# Nanobody recognition of the fluoride channel FluC

The target is FluC from Cyanophyceae, a fluoride-specific ion channel. The site considered here consists of two helical surfaces and a short loop.

Target sequence: MPASLRSPLAIILGAIPGALARYYATIFLAGLFGNDLPYATFLINFSGCVGMGLVVTLATQPALMSPDLRLLLAVGFLGSYTTFSTYALEVTSLWRMGQLGQGVLYGLGSLGIGTIGVLLGSLIARRLTI

Starting nanobody: EVQLVESGGGLVQPGGSLRLSCAASGFNFKNYSMSWVRQAPGKGLEWVAVIGGSLGYTDYVDSVKGRFTISRDNAKKSLYLQMNSLRAEDTAVYYCARNLYPYYRGFFLFDVRGQGTLVTVSS

The two are predicted to dock like this:
């Protein structure tokens, strides 16, 4: 395989299942919790942030994670699994529907929980590498 | 099995009124935002209105704002569309749709399962 195609192919291989995982998880979680509030996107983005903390921390050890796998997981999978644009659309949609407090809570709450998710993922990875 | 059964269509003169109904079964009705979509003869589907599950929000396409009112009864698992001041351009088959992908006011993924109900606005 040409070296110029190695990184893009790793990203593509991760992005396909990442996008599909978000799609099916959204439908599944909407069925469980309802789709008036953005529960699905919130849970997807939180779990993705945990995953990112895990991947980035593991990636500091080359024996545990090859450069191709880093791209596949972090850029490919998590890049397509999580979403900022859908989250932003959901905030503005809540505001347009007269749900200002819910939109602010979701917007700021997603930021806070996402950063906690990354820290949690990093902690888990450190525990796994002892 | 998910079922959506539309009713209430008919022939009405311009300026008249009709109330459409949709009976839903086979899913947790209150968890889903619901839409009315319509298909005029020879045209594609057009989103008309949406109502939220438990939050009670509504939205409408600009051409029907002020004339149509969407409502729901979660206890009866029923969706309604009150259509007033009807115009010839409102002539279409109207479908009840479950919004499968949240927060897009039904723009991306409608679950349209029924036969629809024909509304004809004609002199």
């Amino acid at each position: 395989m040409p070296a110029s195609l190695r990184s893009p192919l790793a990203i593509i291989l991760g992005a396909i299942p990442g996008a599909l995982a978000r799609y099916y998880a959204t439908i599944f979680l909407a069925g469980l919790f309802g789709n008036d509030l953005p529960y699905a996107t919130f849970l997807i983005n939180f779990s993705g942030c945990v995953g990112m903390g895990l991947v980035v921390t593991l990636a500091t050890q080359p024996a545990l994670m090859s450069p191709d796998l880093r791209l596949l997981l972090a850029v490919g999978f998590l890049g397509s699994y999580t979403t900022f644009s859908t989250y932003a659309l959901e905030v503005t949609s809540l505001w347009r529907m007269g749900q200002l407090g819910q939109g602010v809570l979701y917007g700021l709450g997603s930021l806070g929980i996402g950063t906690i998710g990354v820290l949690l993922g990093s902690l888990i990875a450190r525990r796994l590498t002892i | 099995e998910v079922q959506l059964v539309e009713s209430g269509g008919g022939l009405v003169q311009p300026g008249g009124s009709l109330r459409l109904s949709c009976a839903a079964s086979g899913f947790n009705f209150k968890n889903y935002s619901m839409s009315w979509v319509r298909q005029a003869p020879g045209k594609g589907l057009e989103w008309v209105a949406v109502i939220g599950g438990s939050l009670g929000y509504t939205d409408y396409v600009d051409s029907v704002k002020g004339r149509f009112t969407i409502s729901r009864d979660n206890a009866k698992k029923s969706l309604y569309l009150q259509m007033n001041s009807l115009r010839a351009e409102d002539t279409a088959v109207y479908y009840c749709a479950r919004n499968l992908y949240p927060y897009y006011r039904g723009f991306f993924l409608f679950d349209v399962r029924g036969q629809g109900t024909l509304v004809t606005v004609s002199s």

All structures and outcomes described here are model predictions, not experimental findings. Numbering is sequential along each chain, and residues belong to the nanobody unless marked as the target's.

Initially, the nanobody's three binding loops, CDR1 to CDR3, converge on target N35 and D36, while CDR3 also reaches both helical surfaces. Each trial modifies the parent sequence, meaning the best design so far, and is compared with it.

## Trial 1

The substitutions are Y to F at position 32 in CDR1 and G to P at position 53 in CDR2. Y32 rests against target G31, and the G53 backbone hydrogen-bonds to target D36.

The pair is computed to be favorable and becomes the parent sequence. F32 covers target A30 and G31, while P53 trades the hydrogen bond for packing. N28 gains a bond to the target G31 backbone, and L100 settles against target Y23 and T26. Better seating on this helix may explain the gain.

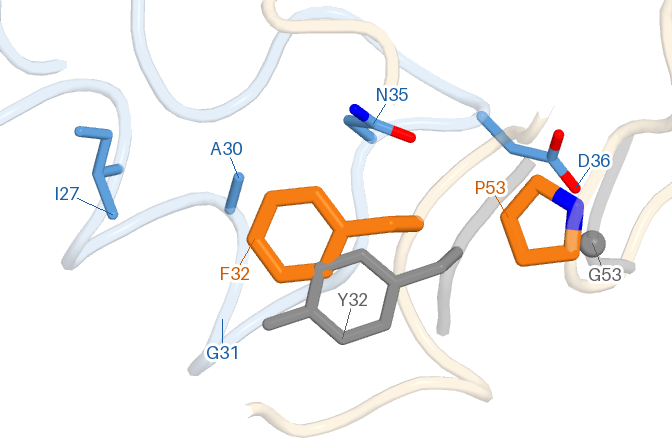
Y to F at position 32 and G to P at position 53 near target A30, G31 and D36, with old side chains gray, new ones orange and target residues blue. In every panel, a dashed line is a polar contact in that particular model; the text follows the consensus of the predictions, so the two can differ.

## Trial 2

CDR3 receives R to L at position 98, N to H at position 99 and Y to L at position 104. R98 grazes target I27, the N99 backbone bonds to target N35, and Y104 spans target L89, S93 and R96.

A large predicted loss follows. H99 keeps the backbone bond, but L104 reaches only target L89, and D111 loses its hydrogen bond and packing with target Y23. Reduced contact with both helices is a plausible cause.

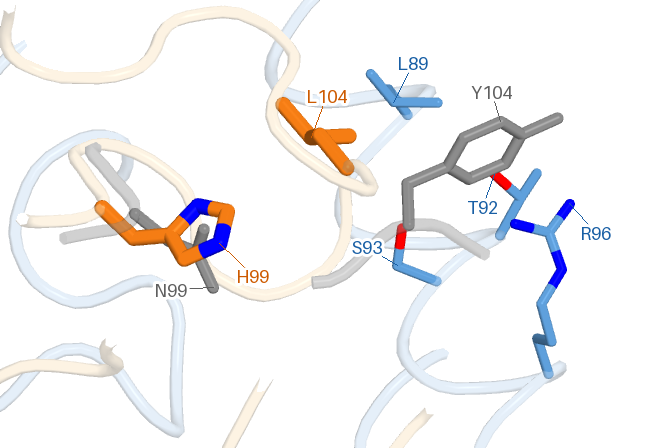
Y to L at position 104 and N to H at position 99, with target L89, S93 and R96.

## Trial 3

This trial pairs P to G at position 53 with F to G at position 108 in CDR3. P53 lies against target D36, and F108 has no stable target partner.

The variant is predicted to bind more weakly. G53 recovers its backbone bond, but L100 leaves its helix and D111 loses its bond to target Y23. Two added glycines may loosen the loops in this background.

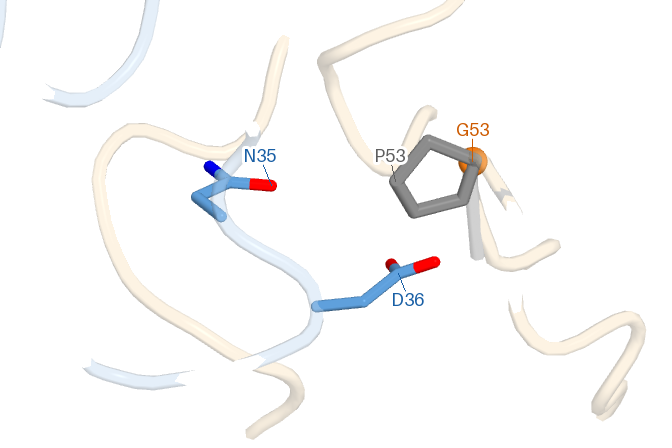
P to G at position 53 beside target N35 and D36.

## Trial 4

The substitutions are F to Y at position 32, N to T at position 99 and Y to F at position 101. F32 covers target A30 and G31, and N99 bonds to target N35. In CDR3, Y101 hydrogen-bonds to target R22 and touches target T26 and T86.

The combination is computed to be strongly unfavorable. Y32 adds a bond to the target I27 backbone, and T99 preserves the backbone bond. F101, lacking a hydroxyl, loses target R22 and shifts toward target L89 and E90, which may unseat CDR3.

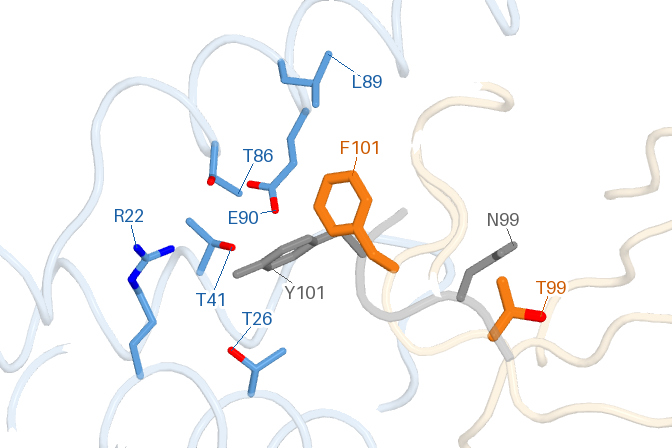
Y to F at position 101 and N to T at position 99, with target R22, T26 and T86.

## Trial 5

Here F to Y at position 32 and P to G at position 53 accompany F to L at position 107 in CDR3. F32 contacts target A30 and G31, P53 target D36, and F107 target L89.

Binding is predicted to weaken. The pose shifts: Y32 keeps only target G31, G53 bonds to target D36, and L107 disengages. The N28 and L100 contacts acquired in trial 1 disappear, probably contributing to the loss.

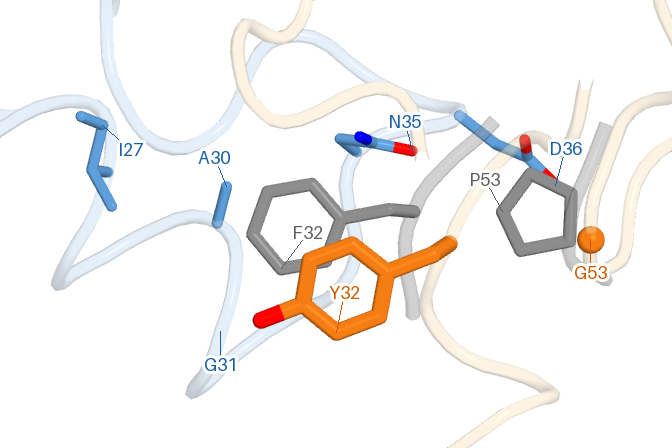
F to Y at position 32 and P to G at position 53, near target A30, G31 and D36.

## Trial 6

F to Y at position 32 comes with P to V at position 53 and Y to G at position 101. The outgoing residues touch, respectively, target A30 and G31; target D36; and target R22, T26 and T86.

The predicted loss is large. No reliable bound arrangement emerges, so new contacts cannot be assigned. Removing the Y101 ring may deprive CDR3 of an anchor, although its effect is not isolated.

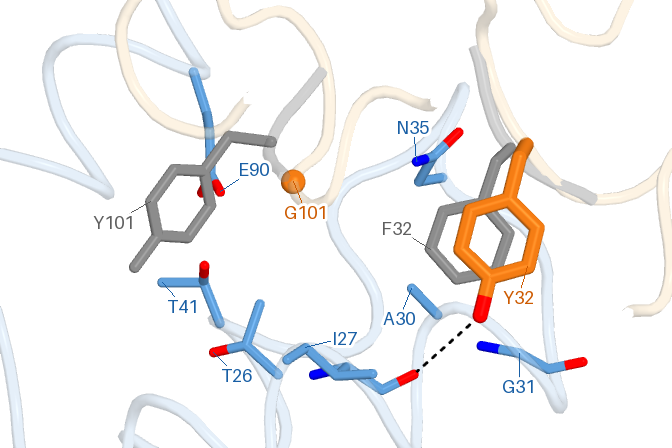
F to Y at position 32 and Y to G at position 101, with target T26, A30 and G31.

## Trial 7

The substitutions are Y to I at position 57 in CDR2 and Y to M at position 104. Y57 meets target M97, while Y104 spans target L89, S93 and R96.

Predicted binding is essentially unchanged, and the parent sequence stays. I57 touches target M97 and Q99, and M104 only target L89. Either nonaromatic hydrophobic side chains suffice here, or opposing effects cancel.

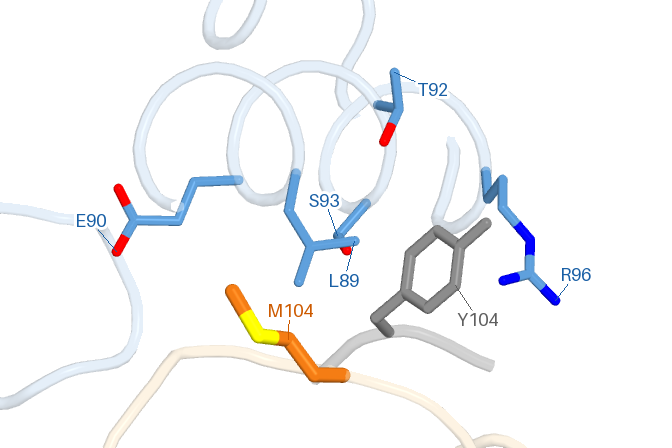
Y to M at position 104 beside target L89, S93 and R96.

## Trial 8

L to K at position 55 in CDR2 joins F to L at position 107. L55 meets target D36 through packing and a backbone hydrogen bond, and F107 touches target L89.

The pair is computed to be about neutral and is not retained. Neither new residue holds a steady target contact, and S54 loses a bond to target D36. These interactions appear dispensable in this setting.

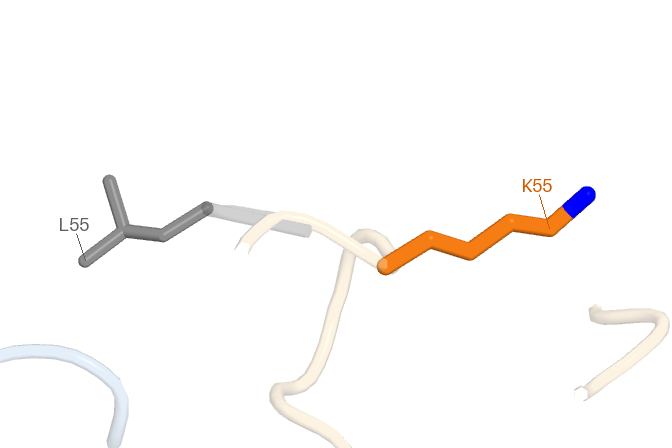
L to K at position 55, with the parent overlaid on the new pose and no target residue near enough to draw.

## Trial 9

This variant carries F to Y at position 32 and L to S at position 100 in CDR3. Both outgoing residues lie along one helix, F32 against target A30 and G31, and L100 against target Y23 and T26.

It is predicted to bind far more weakly and cannot be placed with confidence. Small, polar serine is probably a poor replacement for leucine's nonpolar surface, though Y32 may share responsibility.

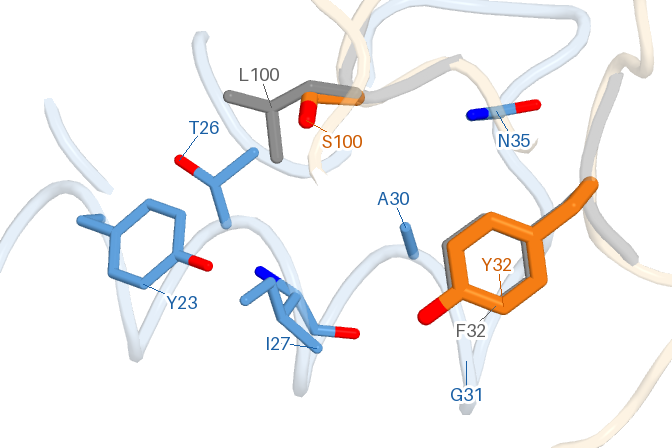
F to Y at position 32 and L to S at position 100, overlaid on the parent's pose near target Y23, T26, A30 and G31.

## Trial 10

The substitutions are P to G at position 53, Y to I at position 103 in CDR3 and F to L at position 107. P53 touches target D36, the Y103 backbone bonds to target S93, and F107 meets target L89.

The result is a predicted gain and a new parent sequence. Neither I103 nor L107 has a stable target partner, but the G53 and L100 backbones bond to target D36 and N35, respectively. A better grip on this loop may help. Trial 5 shares two of these substitutions, so its different outcome points to position 32, position 103 or both.

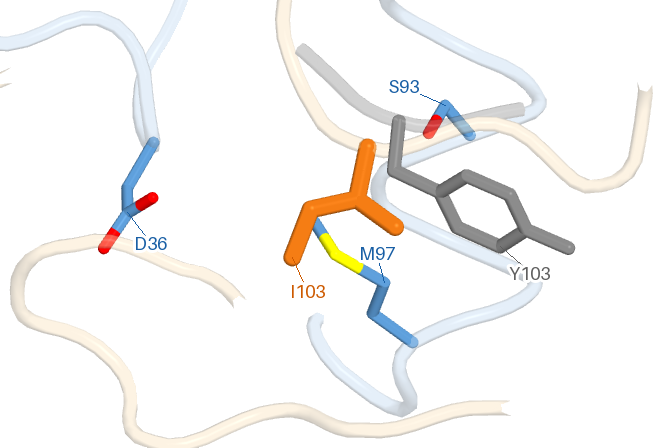
Y to I at position 103, with target D36, S93 and M97.

## Trial 11

G to R at position 52 in CDR2 accompanies Y to F at position 101 and D to L at position 111 in CDR3. G52 grazes target D36, Y101 touches target T26 and T86, and D111 hydrogen-bonds to target Y23.

The set is computed to be strongly unfavorable. R52 forms a salt bridge with target D36 and F101 keeps its packing, but L111 scarcely reaches target Y23. N28 and N31 both lose bonds to target G31, suggesting that the bulky arginine may disturb the wider fit.

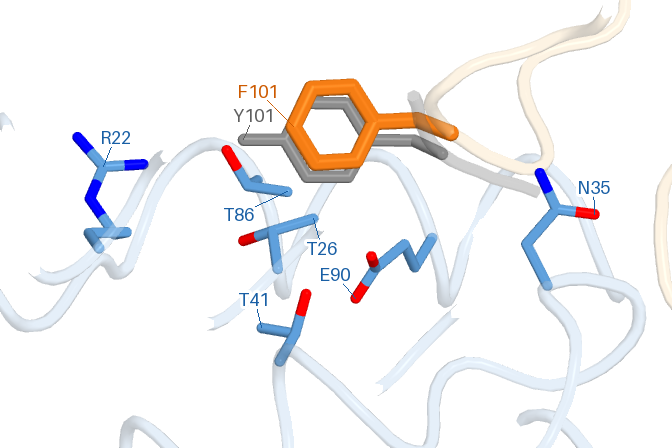
Y to F at position 101 among target R22, T26 and T86.

## Trial 12

The substitutions are N to T at position 31 in CDR1 and Y to N at position 101. N31 bonds to the backbones of target G31 and N35 and touches target G34. Y101 lies against target T26 and T86.

Predicted binding is much weaker, with no dependable model of the complex. Both replacements are polar, but they may lack the reach and shape these positions need.

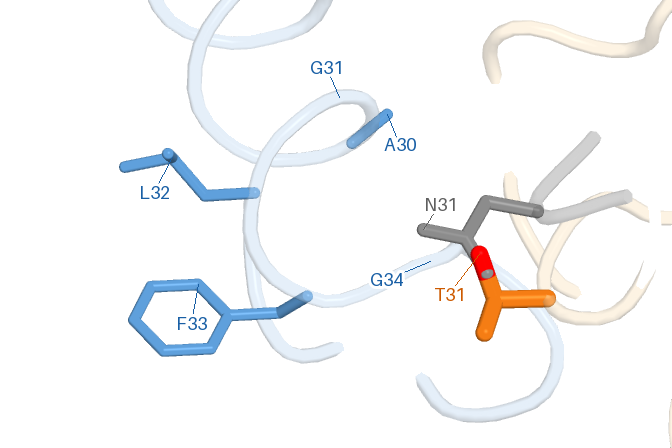
N to T at position 31 near target G31 and G34.

## Trial 13

This trial combines G to L at position 52, R to L at position 98 and Y to K at position 104. G52 and R98 lightly touch target D36 and I27, respectively, and Y104 covers target L89 and S93.

The outcome is a large predicted loss. L52 reaches target M97, L98 has no lasting contact, and K104 keeps target L89. As in trial 11, N28, N31 and L55 lose hydrogen bonds, consistent with crowding at position 52.

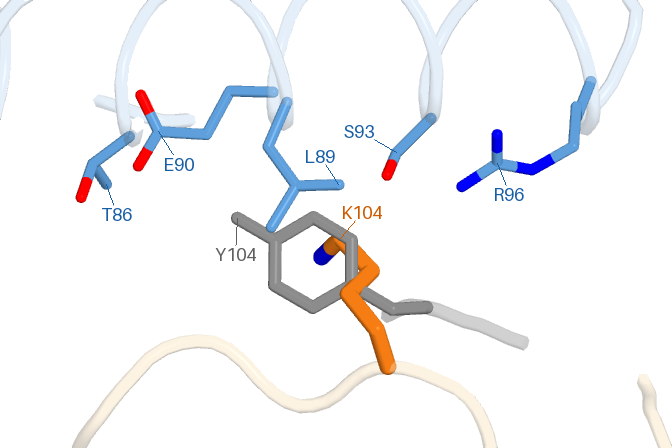
Y to K at position 104 beside target L89, S93 and R96.

## Trial 14

L to K at position 55 is paired with F to G at position 108. L55 touches target D36 and bonds to it through the backbone, while F108 lacks a steady target contact.

The variant is predicted to bind more tightly and becomes the parent sequence. K55 only brushes target D36 and G108 stays disengaged, but I103 now meets target L89 and the Y104 backbone bonds to target S93. The benefit seems indirect and dependent on context, since each substitution appears in an earlier trial without a gain.

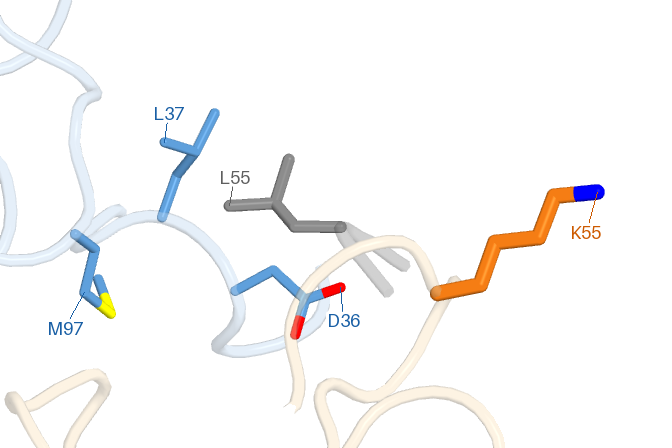
L to K at position 55, with target D36, L37 and M97.

## Trial 15

The substitutions are N to Y at position 31 and G to V at position 53. N31 bonds to target G31 and N35, and the G53 backbone to target D36.

They are computed to be unfavorable. Y31 lies across target G31, L32 and G34 and keeps the backbone bond to target N35, while V53 rests against target D36. The added packing apparently fails to repay two lost hydrogen bonds.

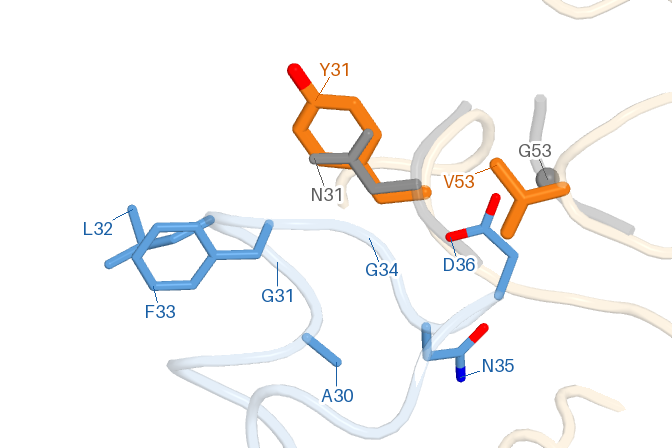
N to Y at position 31 and G to V at position 53, near target G31, G34 and D36.

## Trial 16

I to Y at position 103 accompanies D to F at position 111. I103 touches target L89, and D111 both packs against and hydrogen-bonds to target Y23.

The variant is predicted to bind much more weakly. Y103 moves to target S93 and F111 to target I27. Y104 loses its backbone bond, and R105 approaches the likewise positive target R96. Lost hydrogen bonds and charge repulsion could both contribute.

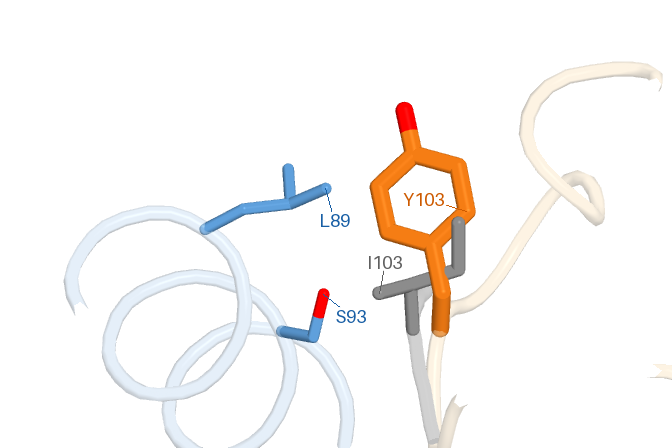
I to Y at position 103 beside target L89 and S93.

## What the predictions favor

The best design comes from trial 14 and is predicted to bind far more tightly than the starting nanobody. It differs by F32, K55, I103, L107 and G108.

Final nanobody: EVQLVESGGGLVQPGGSLRLSCAASGFNFKNFSMSWVRQAPGKGLEWVAVIGGSKGYTDYVDSVKGRFTISRDNAKKSLYLQMNSLRAEDTAVYYCARNLYPIYRGLGLFDVRGQGTLVTVSS

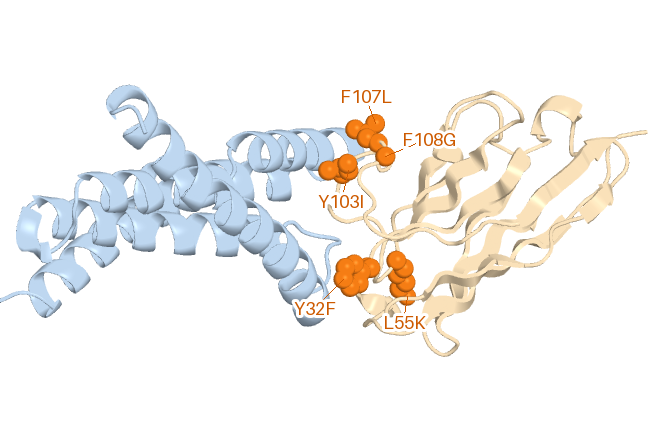
The final complex, with the target pale blue, the nanobody pale orange and side chains that differ from the start as orange spheres.

Along target residues 31 to 36, the predictions favor small or polar partners. N28 and N31 bond to the target backbone, S33 and N99 hold target N35 through their own backbones, and G53 and S54 hold target D36.

On the helices, they favor nonpolar packing supported by hydrogen bonds. F32 covers target A30 and G31, L100 lies on target Y23 and T26, Y101 bridges the helices and bonds to target R22, and D111 bonds to target Y23. P102 nests between the target loop and target E90. I103, Y104 and Y57 cover the stretch from target L89 to M97, where positions 57 and 104 together tolerate other hydrophobic residues.

Because every trial changes several residues, rules for single positions remain inferences. The predictions argue against bulk at position 52, restoring tyrosine at position 32, hydrophobic replacements for R98 or D111, and giving up N31, L100 or Y101.